# Side-chain swaps in an antibody against a HIT domain protein

The target was a HIT (histidine triad) domain-containing protein from Pseudomonadota. Its site combined a short helix, a histidine-bearing strand and neighboring loops.

Target sequence: MSPSAWSLHPTLEKDTISIGDLPLSRVLVIKDANYPWLLLVPRRPDAVEIIDLNEIEQAQLTTEINRVARALKEITKPDKLNIAALGNVVPQLHVHIIARRTTDAAWPRPVWGAVPPLAHDPQEVEAFIAALRRKIWLS

Starting antibody Fv: VH: EVQLVQSGAEVKKPGASVKVSCKASGYTFTDNDMHWVRQAPGQGLEWIGGIAPYTGRTVYRRKFQGRVTMTADTSTSTVYMELSSLRSEDTAVYYCARWDKIQPLDVWGQGTLVTVSS VL: DVQVTQSPSSLSASVGDRVTITCRSSQSLFMIDLGNRLSWYLHKPGKAPQLLIYEGSSRYSGVPDRFSGSGSGTDFTLTISSLQPEDFATYYCMQPYMSPLTFGQGTKVEIK

Predicted structure:
């Protein structure tokens, strides 16, 4: 058997900032200052659906979603989390974790297409990433 | 039928302010963001900013930051744009335009001519 | 800021001609889970702009099928397959990919 190397889809790489790897998933921040918005991308070649992962990997993905979602919730104190997977445009399996507030740009609508993305302030996004890294990897 | 009806033309002196209204009908006002775009004589279209009527949240193009204020009155389904410290280069037709999800700026108001002259 | 540039700035054509207008973006407009973020508008003097094409290639409701959009990423094209008298106007592309929203400089389509 000749497994292919995993690589991040070019569109995901272009529109995110990588903040680190968990045992299964790469953790990314979406380049949109309107929302605290993360992605998890399982590093499994050819995975497009959650069910392409075996049962051990699916359990690991759930563990990683929970760890990242808890960190995001503690840092941002949202009114709600939105957690979703979409695959029609970017087929590579990726899971969105989004902190929502009743005052955010899209509330109560889903974030996709709701408003034009805003560039991050570099210092603010660096501080956010540092806080995420501490919660996800150091606590 | 979705319609956006704007207030009438204005003539202003440099340093004054202008407030343009945009009244929406034919849809649920708070479901859609409203944006403002202008066109100076002989120039192309220039985005100014937008407002979410549901939350009151605004975003402005940096060059207008500090001079523009957008507000929404949900009881009258009306958005307002106020531009202060007017200069002669602010002479333009000002349009409101609706943002409908993946169809940005799908319906436009008729435009409001603002003339700034001494 | 994301910039979009149209070509040509103006053109002359006759009724019945096939017309193409291009729009080039300073960066890819292909957005995660949405696709190509580019719109086309028609603008006549004294009238409000009208949306023609959204998401690169989708025709807005009520727009005649002689208008089509194509392209992906950084390069987009508006095509009018058979120019009609009412199509003489200025055409703009616009990117809703990232704030600030930006328009192309416009392409004026004139009668030959």
């Amino acid at each position: 058997m000749s497994p292919s190397a995993w690589s991040l889809h070019p569109t995901l790489e272009k529109d995110t900032i990588s903040i680190g790897d968990l045992p299964l998933s790469r953790v990314l921040v979406i380049k949109d200052a309107n929302y605290p918005w993360l992605l998890l991308v399982p590093r499994r070649p050819d995975a497009v659906e959650i069910i392409d992962l075996n049962e051990i990997e699916q359990a690991q993905l759930t563990t990683e979603i929970n760890r990242v979602a808890r960190a995001l919730k503690e840092i941002t104190k949202p009114d709600k989390l939105n957690i979703a997977a979409l695959g029609n445009v970017v087929p590579q399996l990726h899971v969105h974790i989004i902190a929502r507030r009743t005052t955010d740009a899209a509330w109560p609508r889903p974030v996709w297409g709701a408003v034009p993305p805003l560039a991050h302030d570099p210092q603010e996004v660096e501080a956010f990433i540092a806080a995420l890294r501490r919660k996800i990897w150091l606590s | 039928e979705v319609q956006l009806v704007q207030s009438g033309a204005e003539v202003k002196k440099p340093g004054a302010s202008v407030k343009v209204s945009c009244k929406a009908s034919g849809y649920t006002f708070t479901d859609n963001d409203m944006h403002w775009v202008r066109q100076a004589p002989g120039q192309g279209l220039e985005w100014i900013g937008g407002i979410a009527p549901y939350t009151g949240r605004t975003v402005y193009r940096r060059k207008f930051q500090g001079r523009v204020t957008m507000t929404a009155d949900t009881s009258t389904s009306t958005v307002y744009m106020e531009l202060s410290s007017l200069r002669s280069e602010d002479t333009a037709v000002y349009y409101c335009a609706r943002w409908d999800k993946i169809q940005p700026l799908d319906v436009w108001g008729q435009g409001t001519l603002v003339t700034v002259s001494s | 800021d994301v910039q979009v540039t149209q070509s040509p700035s103006s053109l002359s054509a006759s009724v019945g001609d096939r017309v193409t207008i291009t729009c080039r973006s300073s960066q890819s407009l292909f957005m995660i889970d949405l696709g190509n973020r580019l719109s086309w508008y028609l603008h006549k003097p004294g009238k409000a702009p009208q949306l023609l094409i959204y998401e690169g290639s989708s025709r807005y409701s009520g727009v005649p099928d002689r208008f089509s959009g194509s392209g992906s990423g950084t390069d987009f094209t508006l095509t009018i397959s058979s120019l009609q008298p009412e199509d003489f106007a200025t055409y703009y592309c616009m990117q809703p990919y990232m704030s600030p929203l930006t328009f192309g400089q416009g392409t004026k389509v004139e009668i030959k």

Antibody residues are marked HC (heavy chain) or LC (light chain) and numbered sequentially along each chain; unmarked residues belong to the target. All structures and binding changes were computed, not measured.

In the starting model, the first LC binding loop, CDR-L1, reached from the helix at T11 to D15 across to H94 and H96. The HC loops lay along the stretch from T103 to P116.

## 1. LC R37L

For LC R37L, the predicted binding verdict was unfavorable. LC R37, in CDR-L1, had only grazed G113, yet with leucine the antibody could not be placed reliably. That slight contact did not explain the loss; the arginine may have supported the loop's shape. The starting design remained the running best.

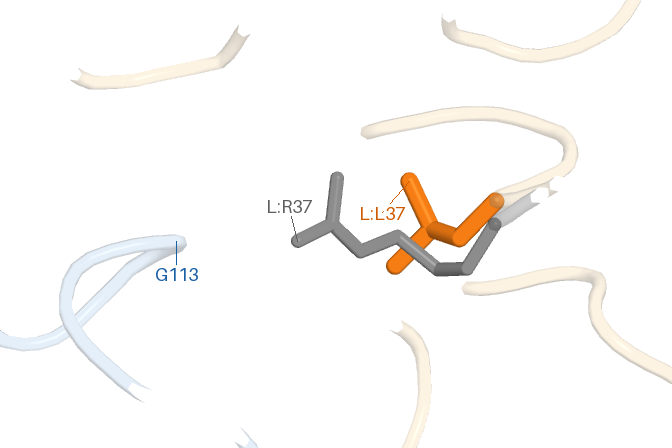
LC R37L is laid onto the earlier pose near G113, with the old side chain gray, the new one orange and the target blue. Here and below, any dashes link polar atoms that lie close in one sampled model; the discussion ignores those that don't recur across predictions.

## 2. LC G35S

LC G35S lowered the modelled affinity and was dropped. The CDR-L1 glycine had just brushed V89, and serine gave no dependable pose. Glycine fits tight spaces and adopts backbone angles that other residues resist, and either property may have mattered.

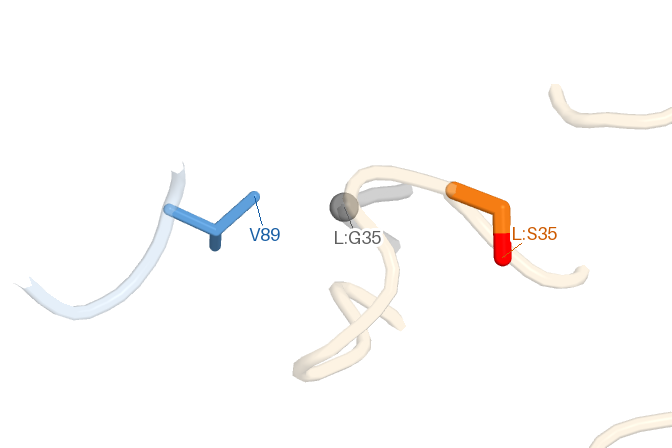
LC G35S is shown beside target V89.

## 3. LC F30A

The prediction was that LC F30A left binding about unchanged. Alanine gave up the ring's packing against T11 and V89 but kept the backbone hydrogen bond to K14. The ring apparently contributed little, despite touching the target. The swap was not carried forward.

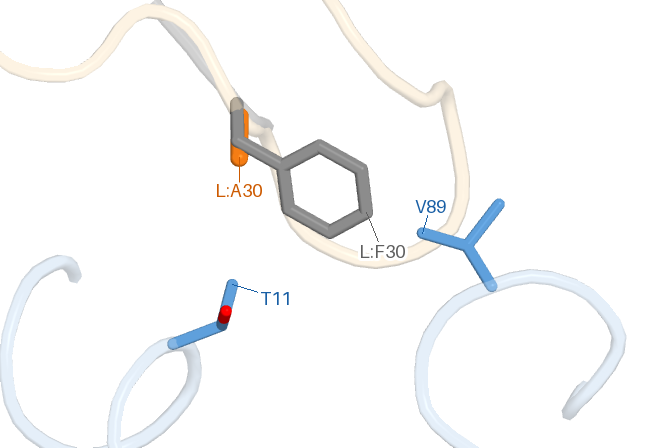
LC F30A is shown with target T11 and V89.

## 4. LC D33E

With LC D33E, the target was predicted to be held far more tightly. The CDR-L1 aspartate had rested against L86 and H94 and hydrogen-bonded to H94 and H96. Glutamate kept both bonds, added one to the G87 backbone, and packed against L86, H96 and W112. Nearby, LC I32 gained contact with V90 and a backbone hydrogen bond to D15, while HC K101 met G113.

One extra methylene probably let the side chain fill the pocket while its carboxylate still paired with the histidines. This variant became the running best.

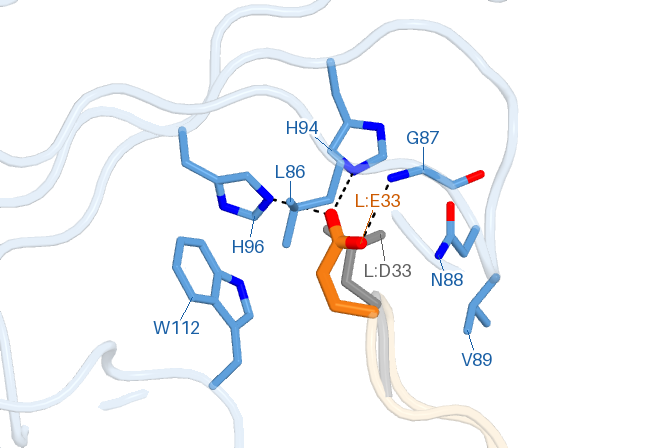
LC D33E is shown among target L86, G87, H94, H96 and W112.

## 5. HC K101T, LC E33P and LC Y97A

Carrying HC K101T, LC E33P and LC Y97A, the antibody was predicted to bind far less readily. No reliable pose emerged. The swaps removed the lysine against G113, the carboxylate bonded to the histidines, and the CDR-L3 tyrosine bonded to K14 and D15. Proline may also have distorted CDR-L1, but the effects could not be separated. None was kept.

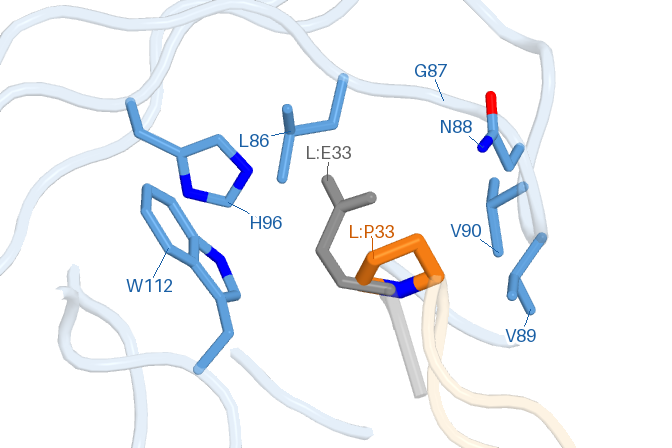
LC E33P is laid onto the earlier pose near target L86, G87, H96 and W112.

## 6. HC K101P, LC S99A and LC L101V

With HC K101P, LC S99A and LC L101V, expected binding was stronger than the running best's. Each position kept its role: the CDR-H3 proline lay against G113, while in CDR-L3 alanine retained the backbone bond to P117 and valine still met P116. HC R57 gained contact with D104, and HC W99 lost contact with V115.

These small shifts did not clearly explain the gain. Proline may have stiffened its loop, but no swap was tested alone. All three were carried forward.

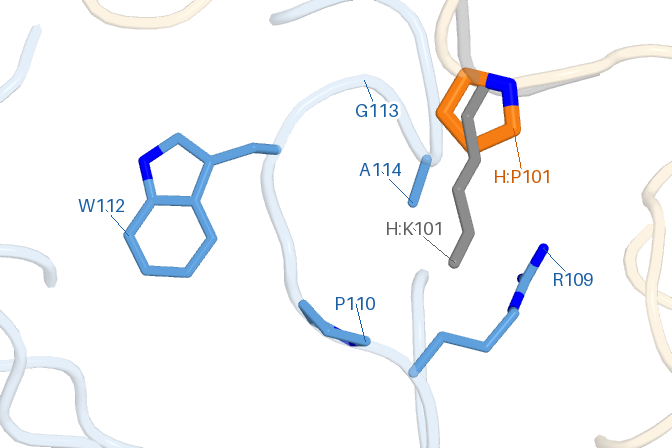
HC K101P is shown near target R109, W112, G113 and A114.

## 7. LC E33D

The computed verdict on LC E33D was unfavorable. Aspartate preserved the hydrogen bonds to G87, H94 and H96 and the contact with L86, but no longer packed against H96 or W112. LC I32 also lost V90. Glutamate's advantage therefore seemed to lie in reach and packing, since the hydrogen-bond partners were identical. Glutamate stayed.

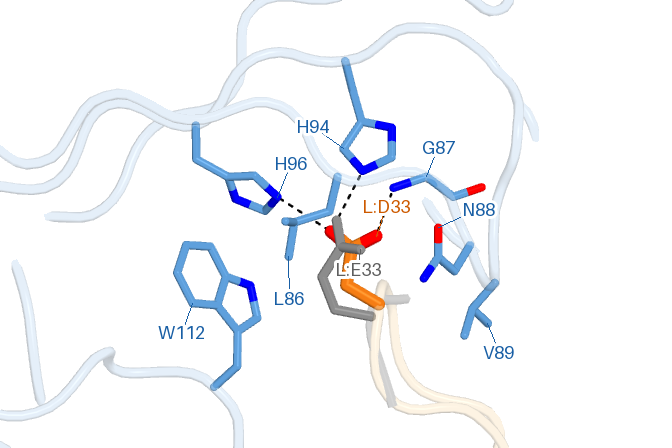
LC E33D is shown among target L86, G87, H94, H96 and W112.

## 8. HC D33W, LC I32F and LC E33L

Together, HC D33W, LC I32F and LC E33L lowered predicted affinity. In CDR-H1, tryptophan traded a salt bridge with R109 for contacts with A105 and V115, including a bond to the A105 backbone; HC D31 took over the bridge. Phenylalanine lost V90 but reached I30, H94 and H96. Leucine lay against W37, L86 and W112, with none of glutamate's hydrogen bonds.

Elsewhere, HC H35 lost P116 and LC M31 lost P117. Added hydrophobic contact plausibly failed to replace the polar bonds, though no single swap could be blamed. The set was dropped.

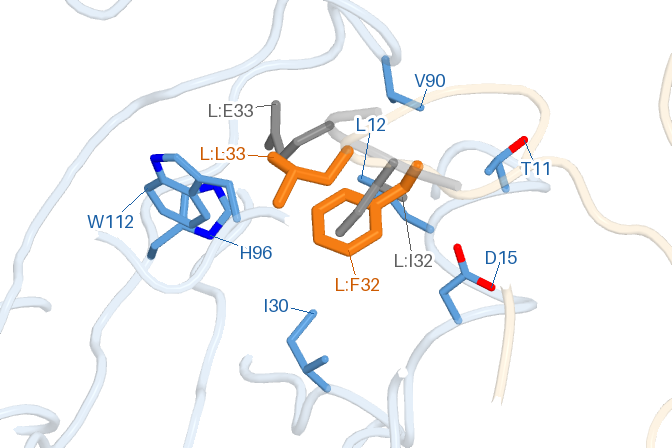
LC I32F and LC E33L are shown with target T11, L12, D15, I30, H96 and W112.

## 9. HC Y54G, LC F30L and LC M31Q

The expectation for HC Y54G, LC F30L and LC M31Q was roughly unchanged binding. Glycine gave up the CDR-H2 tyrosine's packing against W107 and P108. Leucine reproduced the contacts of LC F30, while glutamine lost methionine's packing against P117 and only skimmed D15, V89 and W112. The lost contacts seemed dispensable, unless opposing effects cancelled. The running best stood.

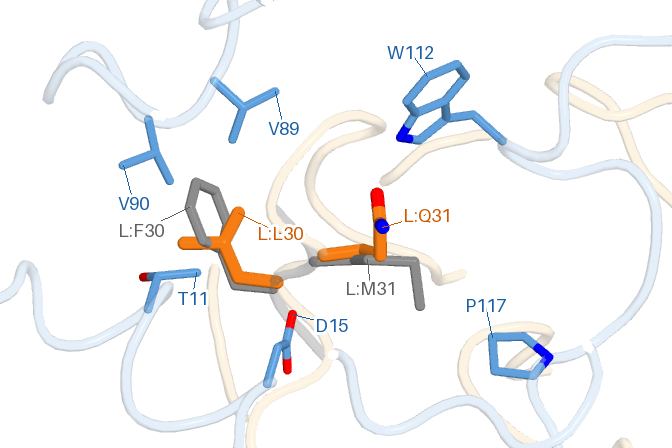
LC F30L and LC M31Q are shown with target T11, D15, V89, W112 and P117.

## 10. HC D33S

With HC D33S, the modelled antibody held the target more tightly. Serine surrendered the salt bridge to R109 and hydrogen-bonded to the A114 backbone, which HC W99 released. HC D31 paired with R109 instead. HC T55 gained contact with T103 and a bond to the D104 backbone, while HC R57 lost its D104 contact.

The small polar side chain probably let the HC loops settle more favorably, with a neighboring acid still satisfying R109. This variant became the running best.

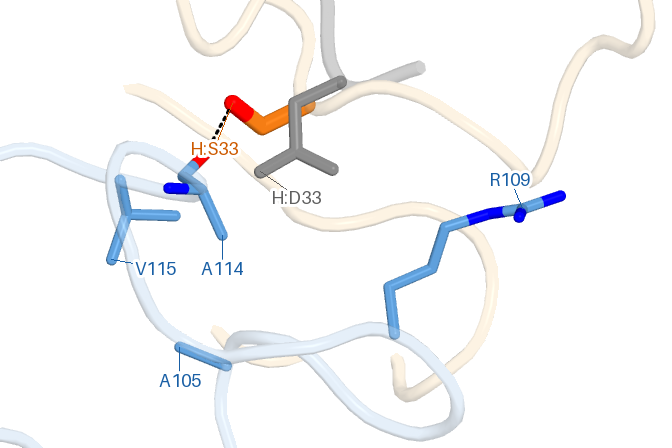
HC D33S is shown with target A105, R109, A114 and V115.

## 11. HC Y54G, LC F30Y and LC E33H

Given HC Y54G, LC F30Y and LC E33H, the antibody was expected to bind less readily. Glycine again lost W107 and P108, and tyrosine kept the contacts of LC F30. Histidine touched W37 and W112 but made none of glutamate's hydrogen bonds, and LC L34 lost W112. Because changes at the other two positions had been tolerated, LC E33H was the likeliest cause. The swaps were discarded.

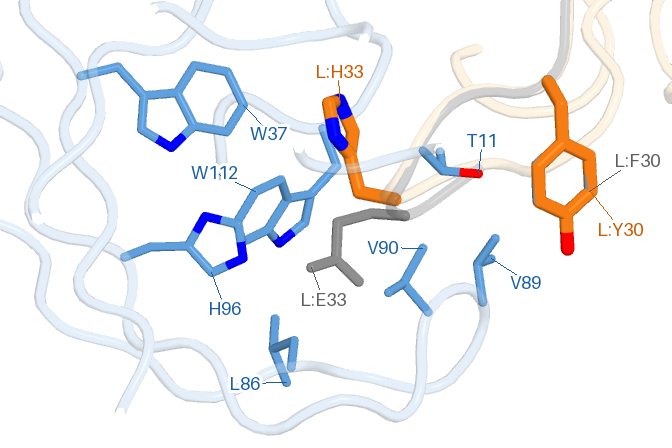
LC E33H and LC F30Y are shown with target T11, W37, L86, V89, H96 and W112.

## 12. LC P96S

For LC P96S, predicted binding was on par with the running best's. The CDR-L3 proline had lightly touched P116 and P117, and serine only brushed P117. LC M98 gained L118 as HC W99 lost a contact with V115, consistent with a peripheral position. Proline was retained.

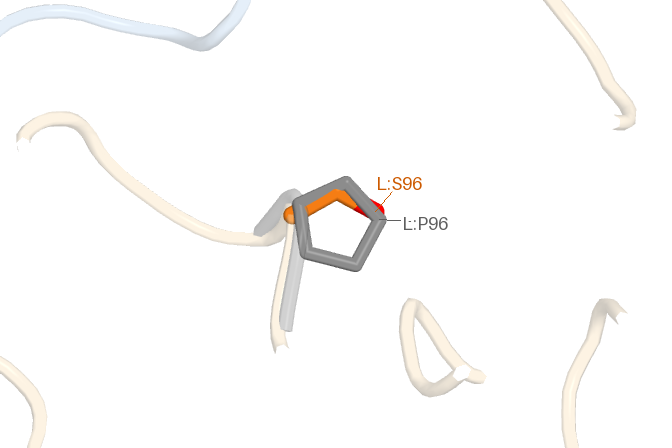
LC P96S is shown with no target residue close enough to draw.

## 13. HC D100S, LC S28W and LC Y97Q

For HC D100S, LC S28W and LC Y97Q, the modelled verdict was unfavorable. HC position 100 stayed at the fringe of G113, and tryptophan lay against K14 as serine had. Glutamine, shorter than tyrosine, lost the hydrogen bonds to K14 and D15, although LC M98 gained L118. Those bonds offered the most plausible explanation, but LC Y97Q was not tested alone. The running best was unchanged.

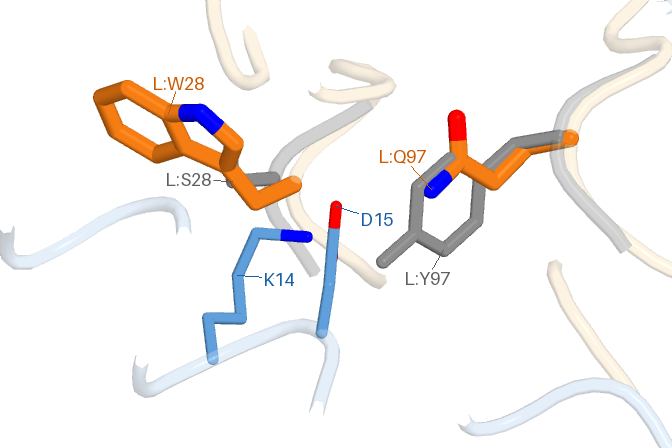
LC Y97Q and LC S28W are shown with target K14 and D15.

## 14. LC F30I, LC L34F and LC V101W

The prediction was that LC F30I, LC L34F and LC V101W greatly weakened binding. No trustworthy pose remained. LC F30, against T11 and V89, had tolerated other replacements, so suspicion fell on the larger rings replacing LC L34, against W112, and LC V101, against P116. Either might have crowded the interface. None of the swaps was kept.

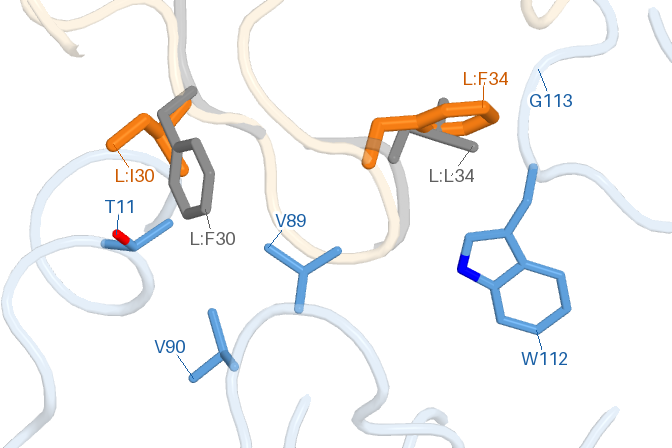
LC F30I and LC L34F are shown with target T11, V89, V90, W112 and G113.

## The resulting design

Variant 10 was the best overall, with predicted binding far stronger than the starting design's. It carried HC D33S, HC K101P, LC D33E, LC S99A and LC L101V.

Final sequences: VH: EVQLVQSGAEVKKPGASVKVSCKASGYTFTDNSMHWVRQAPGQGLEWIGGIAPYTGRTVYRRKFQGRVTMTADTSTSTVYMELSSLRSEDTAVYYCARWDPIQPLDVWGQGTLVTVSS VL: DVQVTQSPSSLSASVGDRVTITCRSSQSLFMIELGNRLSWYLHKPGKAPQLLIYEGSSRYSGVPDRFSGSGSGTDFTLTISSLQPEDFATYYCMQPYMAPVTFGQGTKVEIK

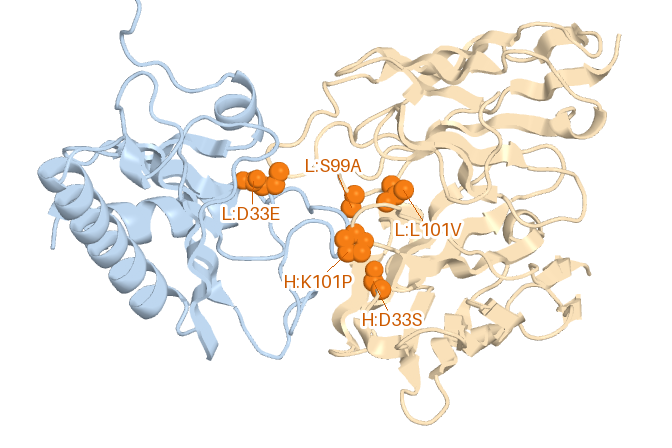
The final complex is shown with the target pale blue, the antibody pale orange and side chains that differ from the start as orange spheres.

## What this target wants

The predictions most clearly favored glutamate at LC 33, long enough to pack against W112 while bonding to H94 and H96. They also favored a small, polar serine over aspartate at HC 33, with HC D31 pairing with R109. Less directly, they supported tyrosine at LC 97 for K14 and D15, aliphatic side chains at LC 32, 34 and 101, and the combination of HC P101, LC A99 and LC V101. HC W99 contacted the loop from G113 to P116 but was never varied.

LC 30 and LC 96 tolerated change, as apparently did LC 31 and HC 54. The predictions argued against shortening or neutralizing LC E33, against LC G35S and LC R37L despite those positions' sparse contacts, and against adding large rings at LC 34 and LC 101 together.